# Fitting a helical minibinder to a STAS/SEC14 domain

An arginine stands out on one helix of this target, a STAS/SEC14 domain-containing protein from Myxococcota. With a positive tip on a long hydrocarbon stem, it combines the two chemistries around it: charged residues on one side and oily ones on the other.

Target sequence: MPRSGVVEIDRPMPGVVTTRMTGHARAEHVEPIKRAVNQEIAAGRRPHVFHDWSDMTGYDSEARVAMADWYAKVRDHVASVNVLAKNRLVAMGVQVVALAVRADIHIFGDRAAFDAAYRRARSAAERQR

Starting minibinder, 63 residues: SRRERIRRLERLLRVSRAWLRVFLALPTTTASGRRRRFILQARRIFRADVRKFARELREARAA

Structure prediction before any mutation:
Amino acid sequence: MPRSGVVEIDRPMPGVVTTRMTGHARAEHVEPIKRAVNQEIAAGRRPHVFHDWSDMTGYDSEARVAMADWYAKVRDHVASVNVLAKNRLVAMGVQVVALAVRADIHIFGDRAAFDAAYRRARSAAERQR
Amino acid sequence: SRRERIRRLERLLRVSRAWLRVFLALPTTTASGRRRRFILQARRIFRADVRKFARELREARAA
Repeated sequence: MPRSGVVEIDRPMPGVVTTRMTGHARAEHVEPIKRAVNQEIAAGRRPHVFHDWSDMTGYDSEARVAMADWYAKVRDHVASVNVLAKNRLVAMGVQVVALAVRADIHIFGDRAAFDAAYRRARSAAERQR
Repeated sequence: SRRERIRRLERLLRVSRAWLRVFLALPTTTASGRRRRFILQARRIFRADVRKFARELREARAA
């Protein structure tokens, strides 16, 4: 069994959620992500979600299924979903989720493009509040 | 617990089967090469998920 990864969640401002995942993602890592995004939705917002998964090396199938199932339920309640992925298996998993949920999930291989999208989303969230 | 594990596996299997049906319903003969490859790969992934969870569920019930 691969060594379990680490997930870090932040809500730097209303309307923005960031996650950082390193190592191997398990189903338990999905729960704090769901909680942070669901909290923004419950507050009446449509958050921009930014997943810095550049250091994620793999994932359990349970984690992918859980993510797909959850995002299918909340896709109309988020303003954007953005993923930075460097590992090809991780990027493929994200693409499968995107297709499954028929959602515009923006997949970045380039940090500069991901960071630019993040800055634009923060500016948009600031104007809304 | 064994009962909690069985319920979790039942949910995973149900969800995986539902997604496999979605991907099986998507057309591949008129899709672009990139889209076709993604659909075919997604089918393979969810087929593997279904087989894995079905096997694990059988094992959990037999224990």

Each variant was made from the running best and compared with it. Replacements are always in the binder, and target residues are identified as such. All structures and outcomes here were computed rather than measured, and real binding may differ.

## 1. F46W + F53Y

Two phenylalanines on the binder's second helix became other aromatics. Neither had assignable contacts, because the starting design could not be placed reliably on the target. Predicted binding stayed about the same. The placement remained uncertain, and the starting design was kept.

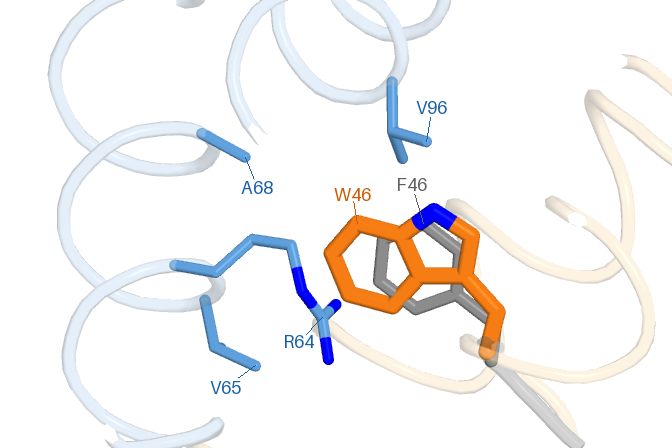
F46W near target R64, V65, A68 and V96, with the old side chain in gray, the new in orange and target residues in blue. Each close-up shows one of several predicted models, with close polar atoms joined by dashes; a bond that most other predictions lack is treated as absent in the text.

## 2. F23M

On the binder's first helix, F23, also without known partners, became methionine. The result was a large predicted gain, and this variant became the running best. The binder now had a defined position, with M23 against target L99 and A100. A flexible nonpolar chain may fit this patch more easily than a rigid ring.

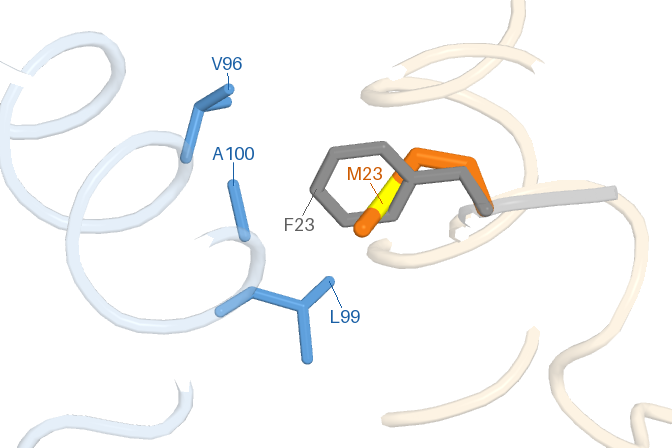
F23M with target V96, L99 and A100.

## 3. I45M

Methionine replaced I45, a second-helix residue that grazed target R64, M92 and V96. This was predicted to diminish binding and was dropped. M45 actually sat more closely against target R64 and V96, so the contacts do not explain the loss.

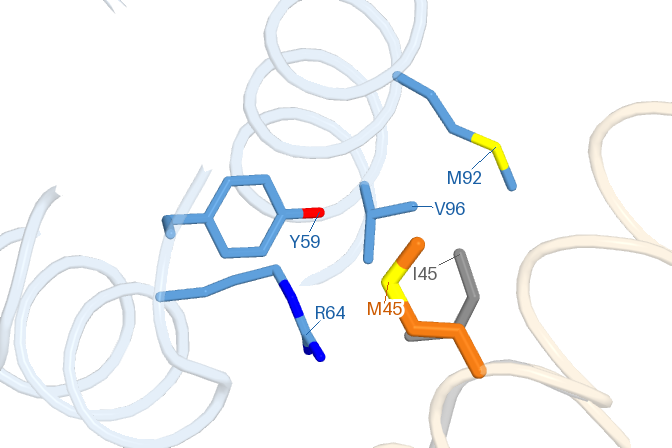
I45M among target Y59, R64, M92 and V96.

## 4. F46L

Binder F46, whose ring rested on target V96 and A100, became leucine. A predicted loss followed, and phenylalanine stayed. L46 gave up both contacts and only brushed target R64, suggesting that it lacked the reach to cover this nonpolar patch.

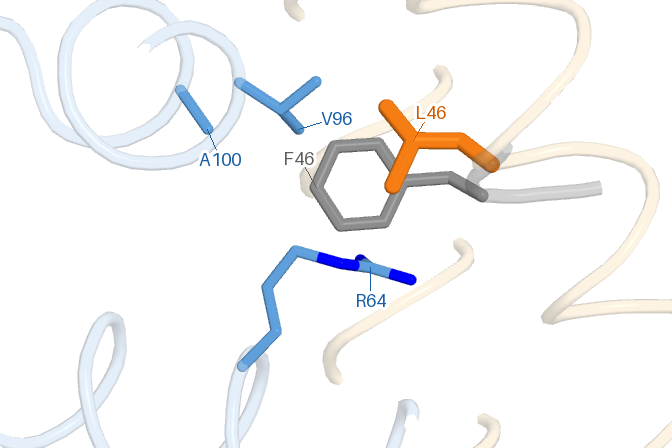
F46L beside target R64, V96 and A100.

## 5. R8E + L26N + F46L

Before these replacements, binder R8 formed a salt bridge with target E62, loop residue L26 leaned on target L99, and F46 covered target V96 and A100. Predicted binding fell sharply, and the variant was discarded.

E8 had no lasting partner, while N26 and L46 made only glancing contacts. A new salt bridge from binder K52 to target E62 apparently could not compensate. Charge reversal and weaker nonpolar packing may both have contributed.

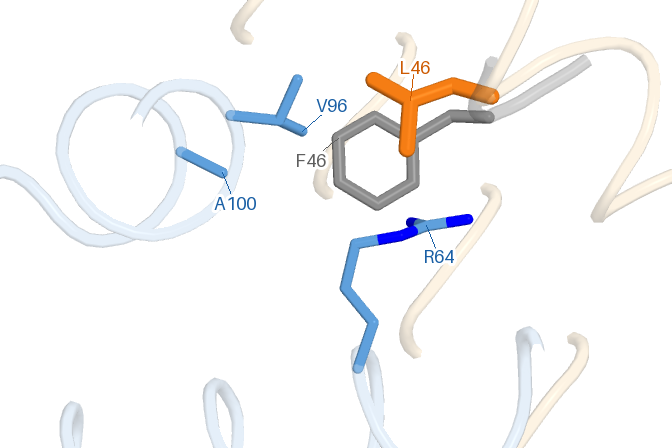
The F46L replacement of this variant, with target R64, V96 and A100.

## 6. L12M

Binder L12, lying against target E62 and V65 from the first helix, became methionine. The prediction hardly moved, so leucine remained. M12 met the same two residues, and either nonpolar chain seemed adequate.

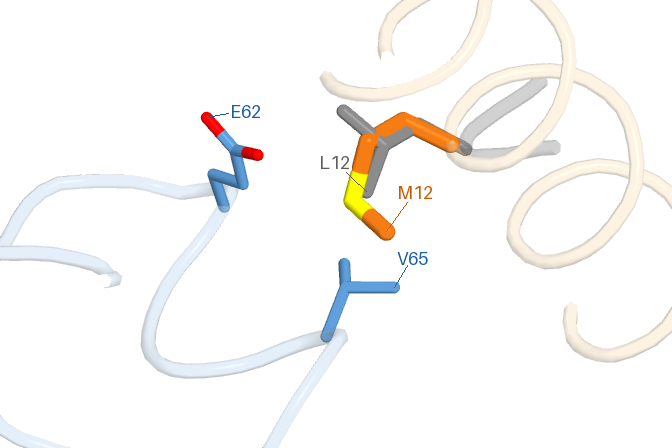
L12M next to target E62 and V65.

## 7. W19F + F38E

On the binder's first helix, W19 contacted target A68, D69, A100 and V101. On its second, F38 covered target M92, Q95, V96 and L99. Replacing both was predicted to boost binding greatly, making this the running best.

F19 kept the tryptophan's partners and added target A72, while E38 only skimmed target Q95 and L99. Binder A42 settled onto target V96, and binder K52 gained a hydrogen bond to target S61 and a salt bridge to target E62. Removing bulk may have let the helices seat better, though neither replacement can be credited alone.

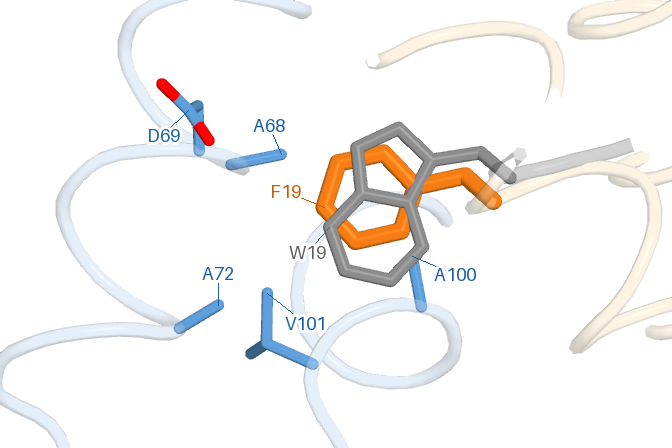
W19F with target A68, D69, A72, A100 and V101.

## 8. F46M

Methionine took the place of F46, which still lay on target V96 and A100. Predicted binding was essentially unchanged, and the running best stood.

M46 met target R64 and V96 as the binder shifted. Binder F19 picked up target R64, V65 and V96, but the first helix lost packing on target D69 and L99. These changes may have roughly cancelled.

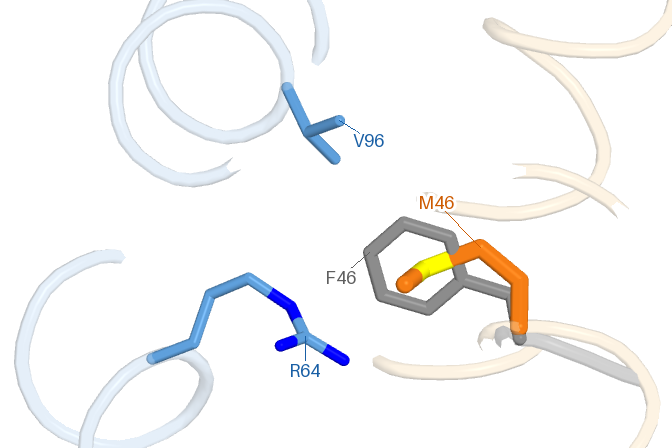
F46M with target R64 and V96, the old binder superimposed on the new pose.

## 9. A42Y + E56D

Both replacements fell on the second helix, where A42 sat against target V96 and E56 lay near the similarly negative target E62. A large predicted loss ruled the pair out.

Y42 hydrogen-bonded to target Y59 and the backbone of target L89, and pressed against target L89 and M92. D56 had no stable contact. The binder moved, pulling V15 and F19 off target D69, and M23 off target L99. Tyrosine may have been too bulky for the alanine's space, although its effect was not isolated.

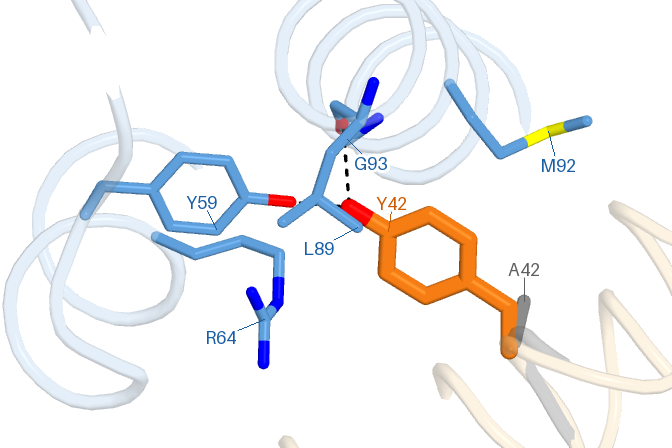
A42Y with target Y59, R64, L89, M92 and G93, the old binder overlaid on the new pose.

## 10. L26F

Loop residue L26, which had no persistent target contact in this running best, became phenylalanine. This was predicted to diminish binding severely and was not kept.

The ring reached target Q95 and L99, but the binder shifted. Although F19 found new partners, it and V15 left target D69, and M23 left target L99. Accommodating the ring probably cost more than its contacts returned, but variant 8 tolerated a similar shift, so this explanation is incomplete.

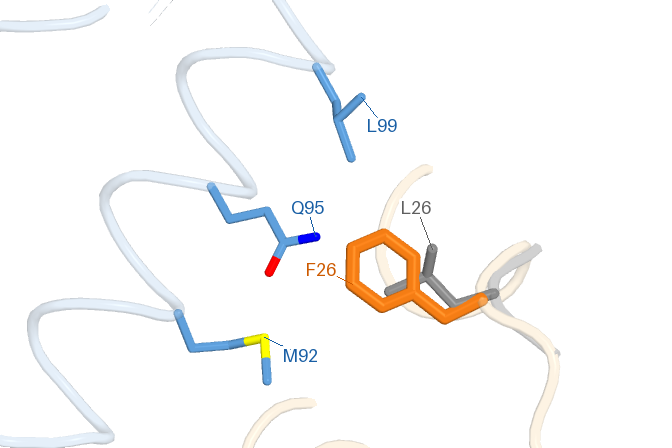
L26F with target M92, Q95 and L99, the old binder aligned to the new pose.

## 11. S16N + F46L

Binder S16 lightly touched target V65 from the first helix, while F46 rested on target V96 and A100. Replacing them brought a predicted loss, and neither change was retained.

N16 grazed target R64 and V65, and L46 held only target V96. Binder K52 lost its bonds to target S61 and E62, though other contacts appeared, including a salt bridge from binder R8 to target E62. Given variant 4, F46L may suffice to explain the result.

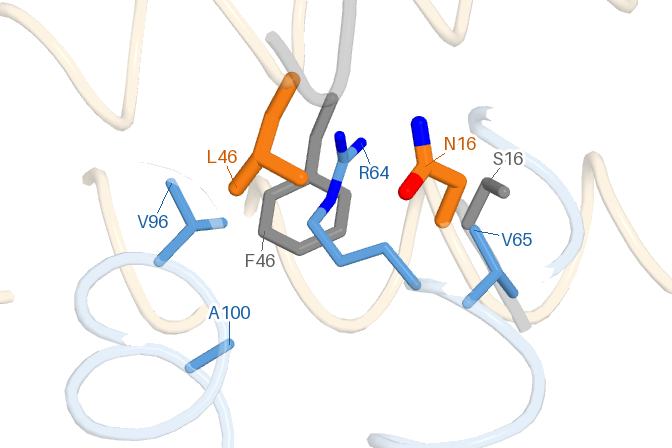
F46L and S16N with target R64, V65, V96 and A100.

## 12. E38S + I39E

These second-helix neighbours had only faint contacts, E38 with target Q95 and L99, and I39 with target L99. Predicted binding dropped steeply, leaving the running best in place.

S38 hydrogen-bonded to target R88, and E39 lay against target M92. The binder slid, again losing first-helix packing on target D69 and L99. That displacement, or a charge placed against an oily methionine, could account for the loss.

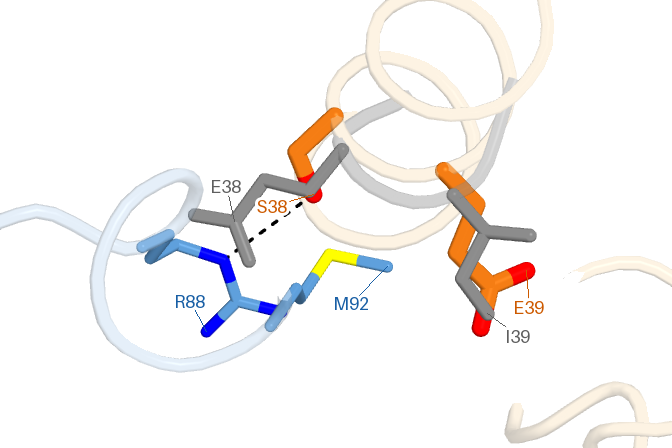
E38S and I39E with target R88 and M92, the old binder superimposed on the new pose.

## 13. E38N

Binder E38, at the fringe of target Q95 and L99, became asparagine. The replacement gave a predicted gain and was carried forward. N38 touched the same residues just as lightly, so the contacts offer no explanation. A neutral side chain may simply be easier to hold beside a leucine than a charged one.

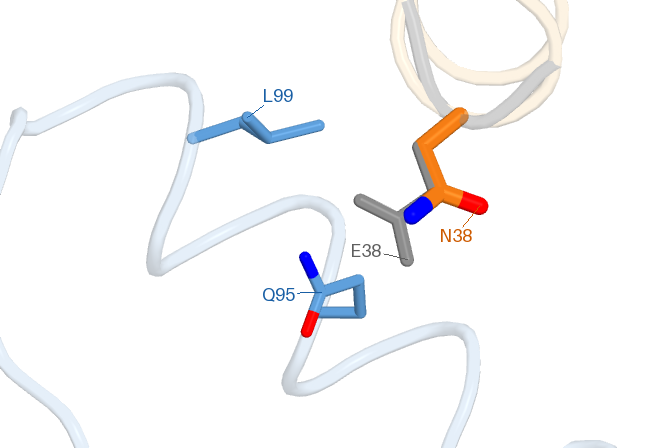
E38N beside target Q95 and L99.

## 14. R11A + F19L + D49G

Binder R11 and D49 formed salt bridges with target D69 and R64, respectively, while F19 nestled against target A68, D69, A100 and V101. Changing all three produced a large predicted loss, and the variant was set aside.

The binder adopted a different pose. A11 had no regular partner, L19 brushed target M92, and G49 grazed target R88 and M92. Losing the ring and both bridges likely removed what held the earlier orientation, and glycine may also have loosened the helix.

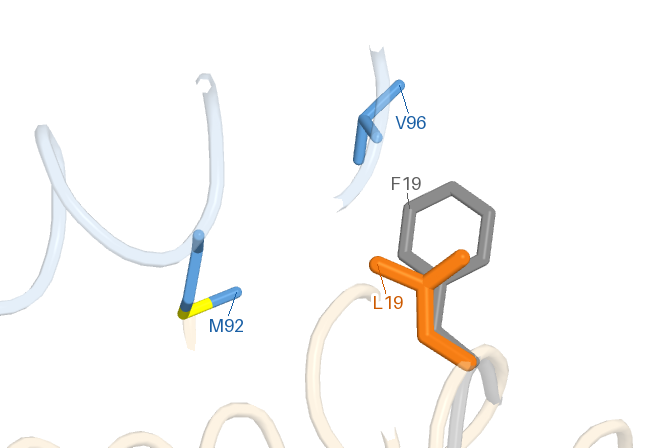
F19L with target M92 and V96, the old binder overlaid on the new pose.

## 15. A18G + N38L + Q41T

Binder A18, on the first helix, had no consistent target contact. On the second, N38 skimmed target Q95 and L99, and Q41 lay on target M92. Together the replacements were predicted to boost binding, and all three entered the running best.

L38 fitted against target Q95 and L99, T41 kept target M92, and G18 stayed out of contact. Binder L26 also returned to target L99. Leucine's nonpolar packing is a plausible cause, but it was not tested separately.

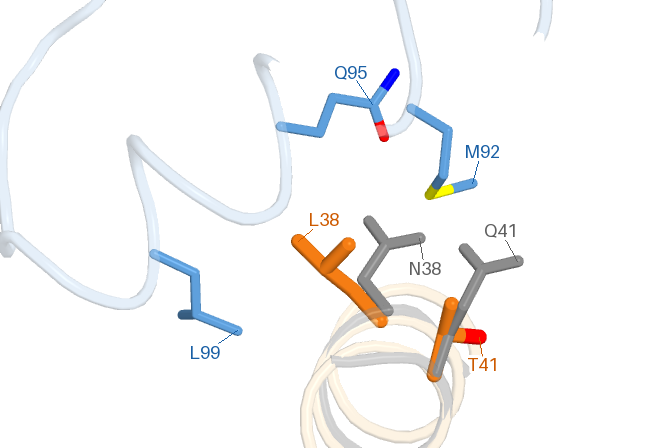
N38L and Q41T with target M92, Q95 and L99.

## 16. K52E

This replacement reversed the charge of binder K52, which hydrogen-bonded to target S61. Predicted binding held level, and lysine stayed. E52 preserved that bond, while binder D49 added another to target S61 and binder R8 paired with target E62. Hydrogen bonding may matter more here than charge.

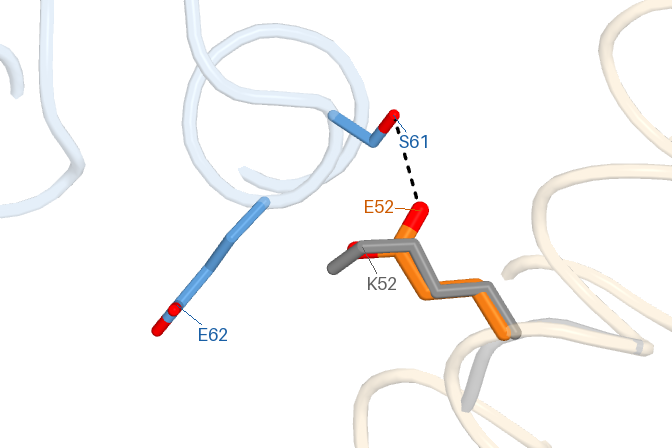
K52E near target S61 and E62.

## 17. L12V + F19A + F53I

Three binder side chains were made smaller. L12 had contacted target E62 and V65; F19, target A68, D69 and A100; and F53, target S61, E62 and V65. The predicted loss was large, and nothing was carried forward.

V12 retained only target V65, A19 scarcely reached target A100, and I53 lost steady contact altogether. The shorter chains probably left too much of the site uncovered, though their individual shares are unknown.

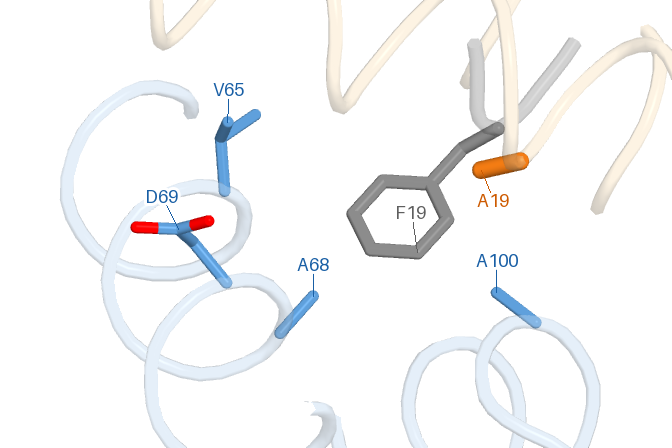
F19A with target V65, A68, D69 and A100.

## 18. F19E + D49E

Glutamate replaced both F19, which sat on target A68, D69 and A100, and D49, the salt-bridge partner of target R64. The pair was predicted to diminish binding and was dropped.

Both glutamates bridged to target R64, with E19 also touching target A100 and E49 touching target S61. The extra charge pair may not have repaid the ring's lost packing on target A68 and D69.

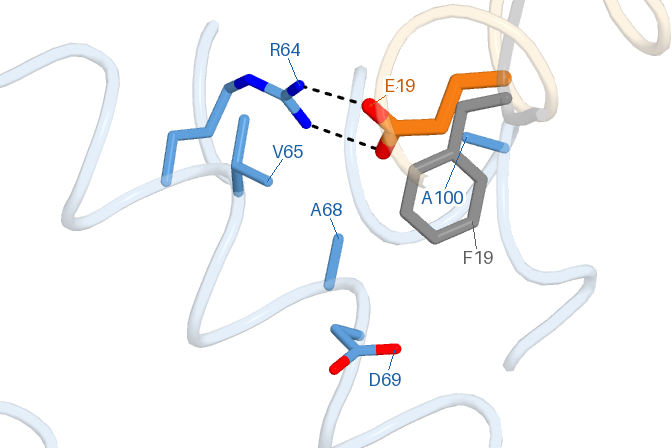
F19E among target R64, V65, A68, D69 and A100.

## 19. R35Y

Binder R35, which just reached target L99 from the second helix, became tyrosine. There was no appreciable change in predicted binding, so arginine remained. Y35 lay more fully on target L99, and binder R8 paired with target E62. With binder M23, L26 and L38 already around that leucine, further coverage perhaps added little.

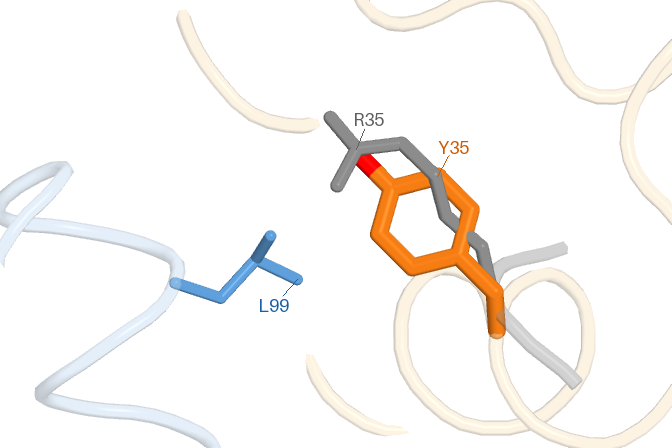
R35Y beside target L99.

## What this target wants from a binder

The overall best was variant 15: SRRERIRRLERLLRVSRGFLRVMLALPTTTASGRRRRLILTARRIFRADVRKFARELREARAA

It differed from the start by A18G + W19F + F23M + F38L + Q41T, with a large predicted gain in binding and a confidently modelled interface.

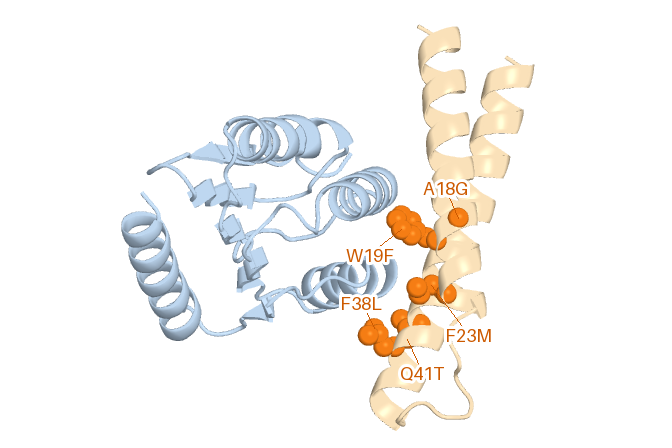
The final complex, with the target in pale blue, the binder in pale orange and side chains that differ from the start as orange spheres.

The predictions favored a nonpolar face spread across both binder helices. On the first, L12 and V15 covered target V65, F19 spanned target A68, D69 and A100, and M23 met target L99 and A100. Flexible methionine at 23 was the only single replacement to give a large predicted gain. Every variant that removed F19 fared worse, although each carried other changes too.

On the second helix, F46 covered target V96 and A100; methionine was tolerated there, but leucine was disfavored. Binder F53 lay over target S61, E62 and V65, small A42 fitted against target V96, and T41 met target M92. At binder position 38, asparagine was preferred to glutamate, and the best design used leucine against target Q95 and L99.

Polar residues completed the interface, with acidic binder D49 paired to target R64 and a hydrogen-bonding residue at 52, of either charge, facing target S61.

The predictions argued against phenylalanine at binder position 26, and against combinations that put bulk at 42, put a negative charge at 19 or 39, or shrank the contacting rings. Several variants made new contacts and still lost predicted binding, so the favored side chains were those that fitted their own spot while preserving the packing elsewhere.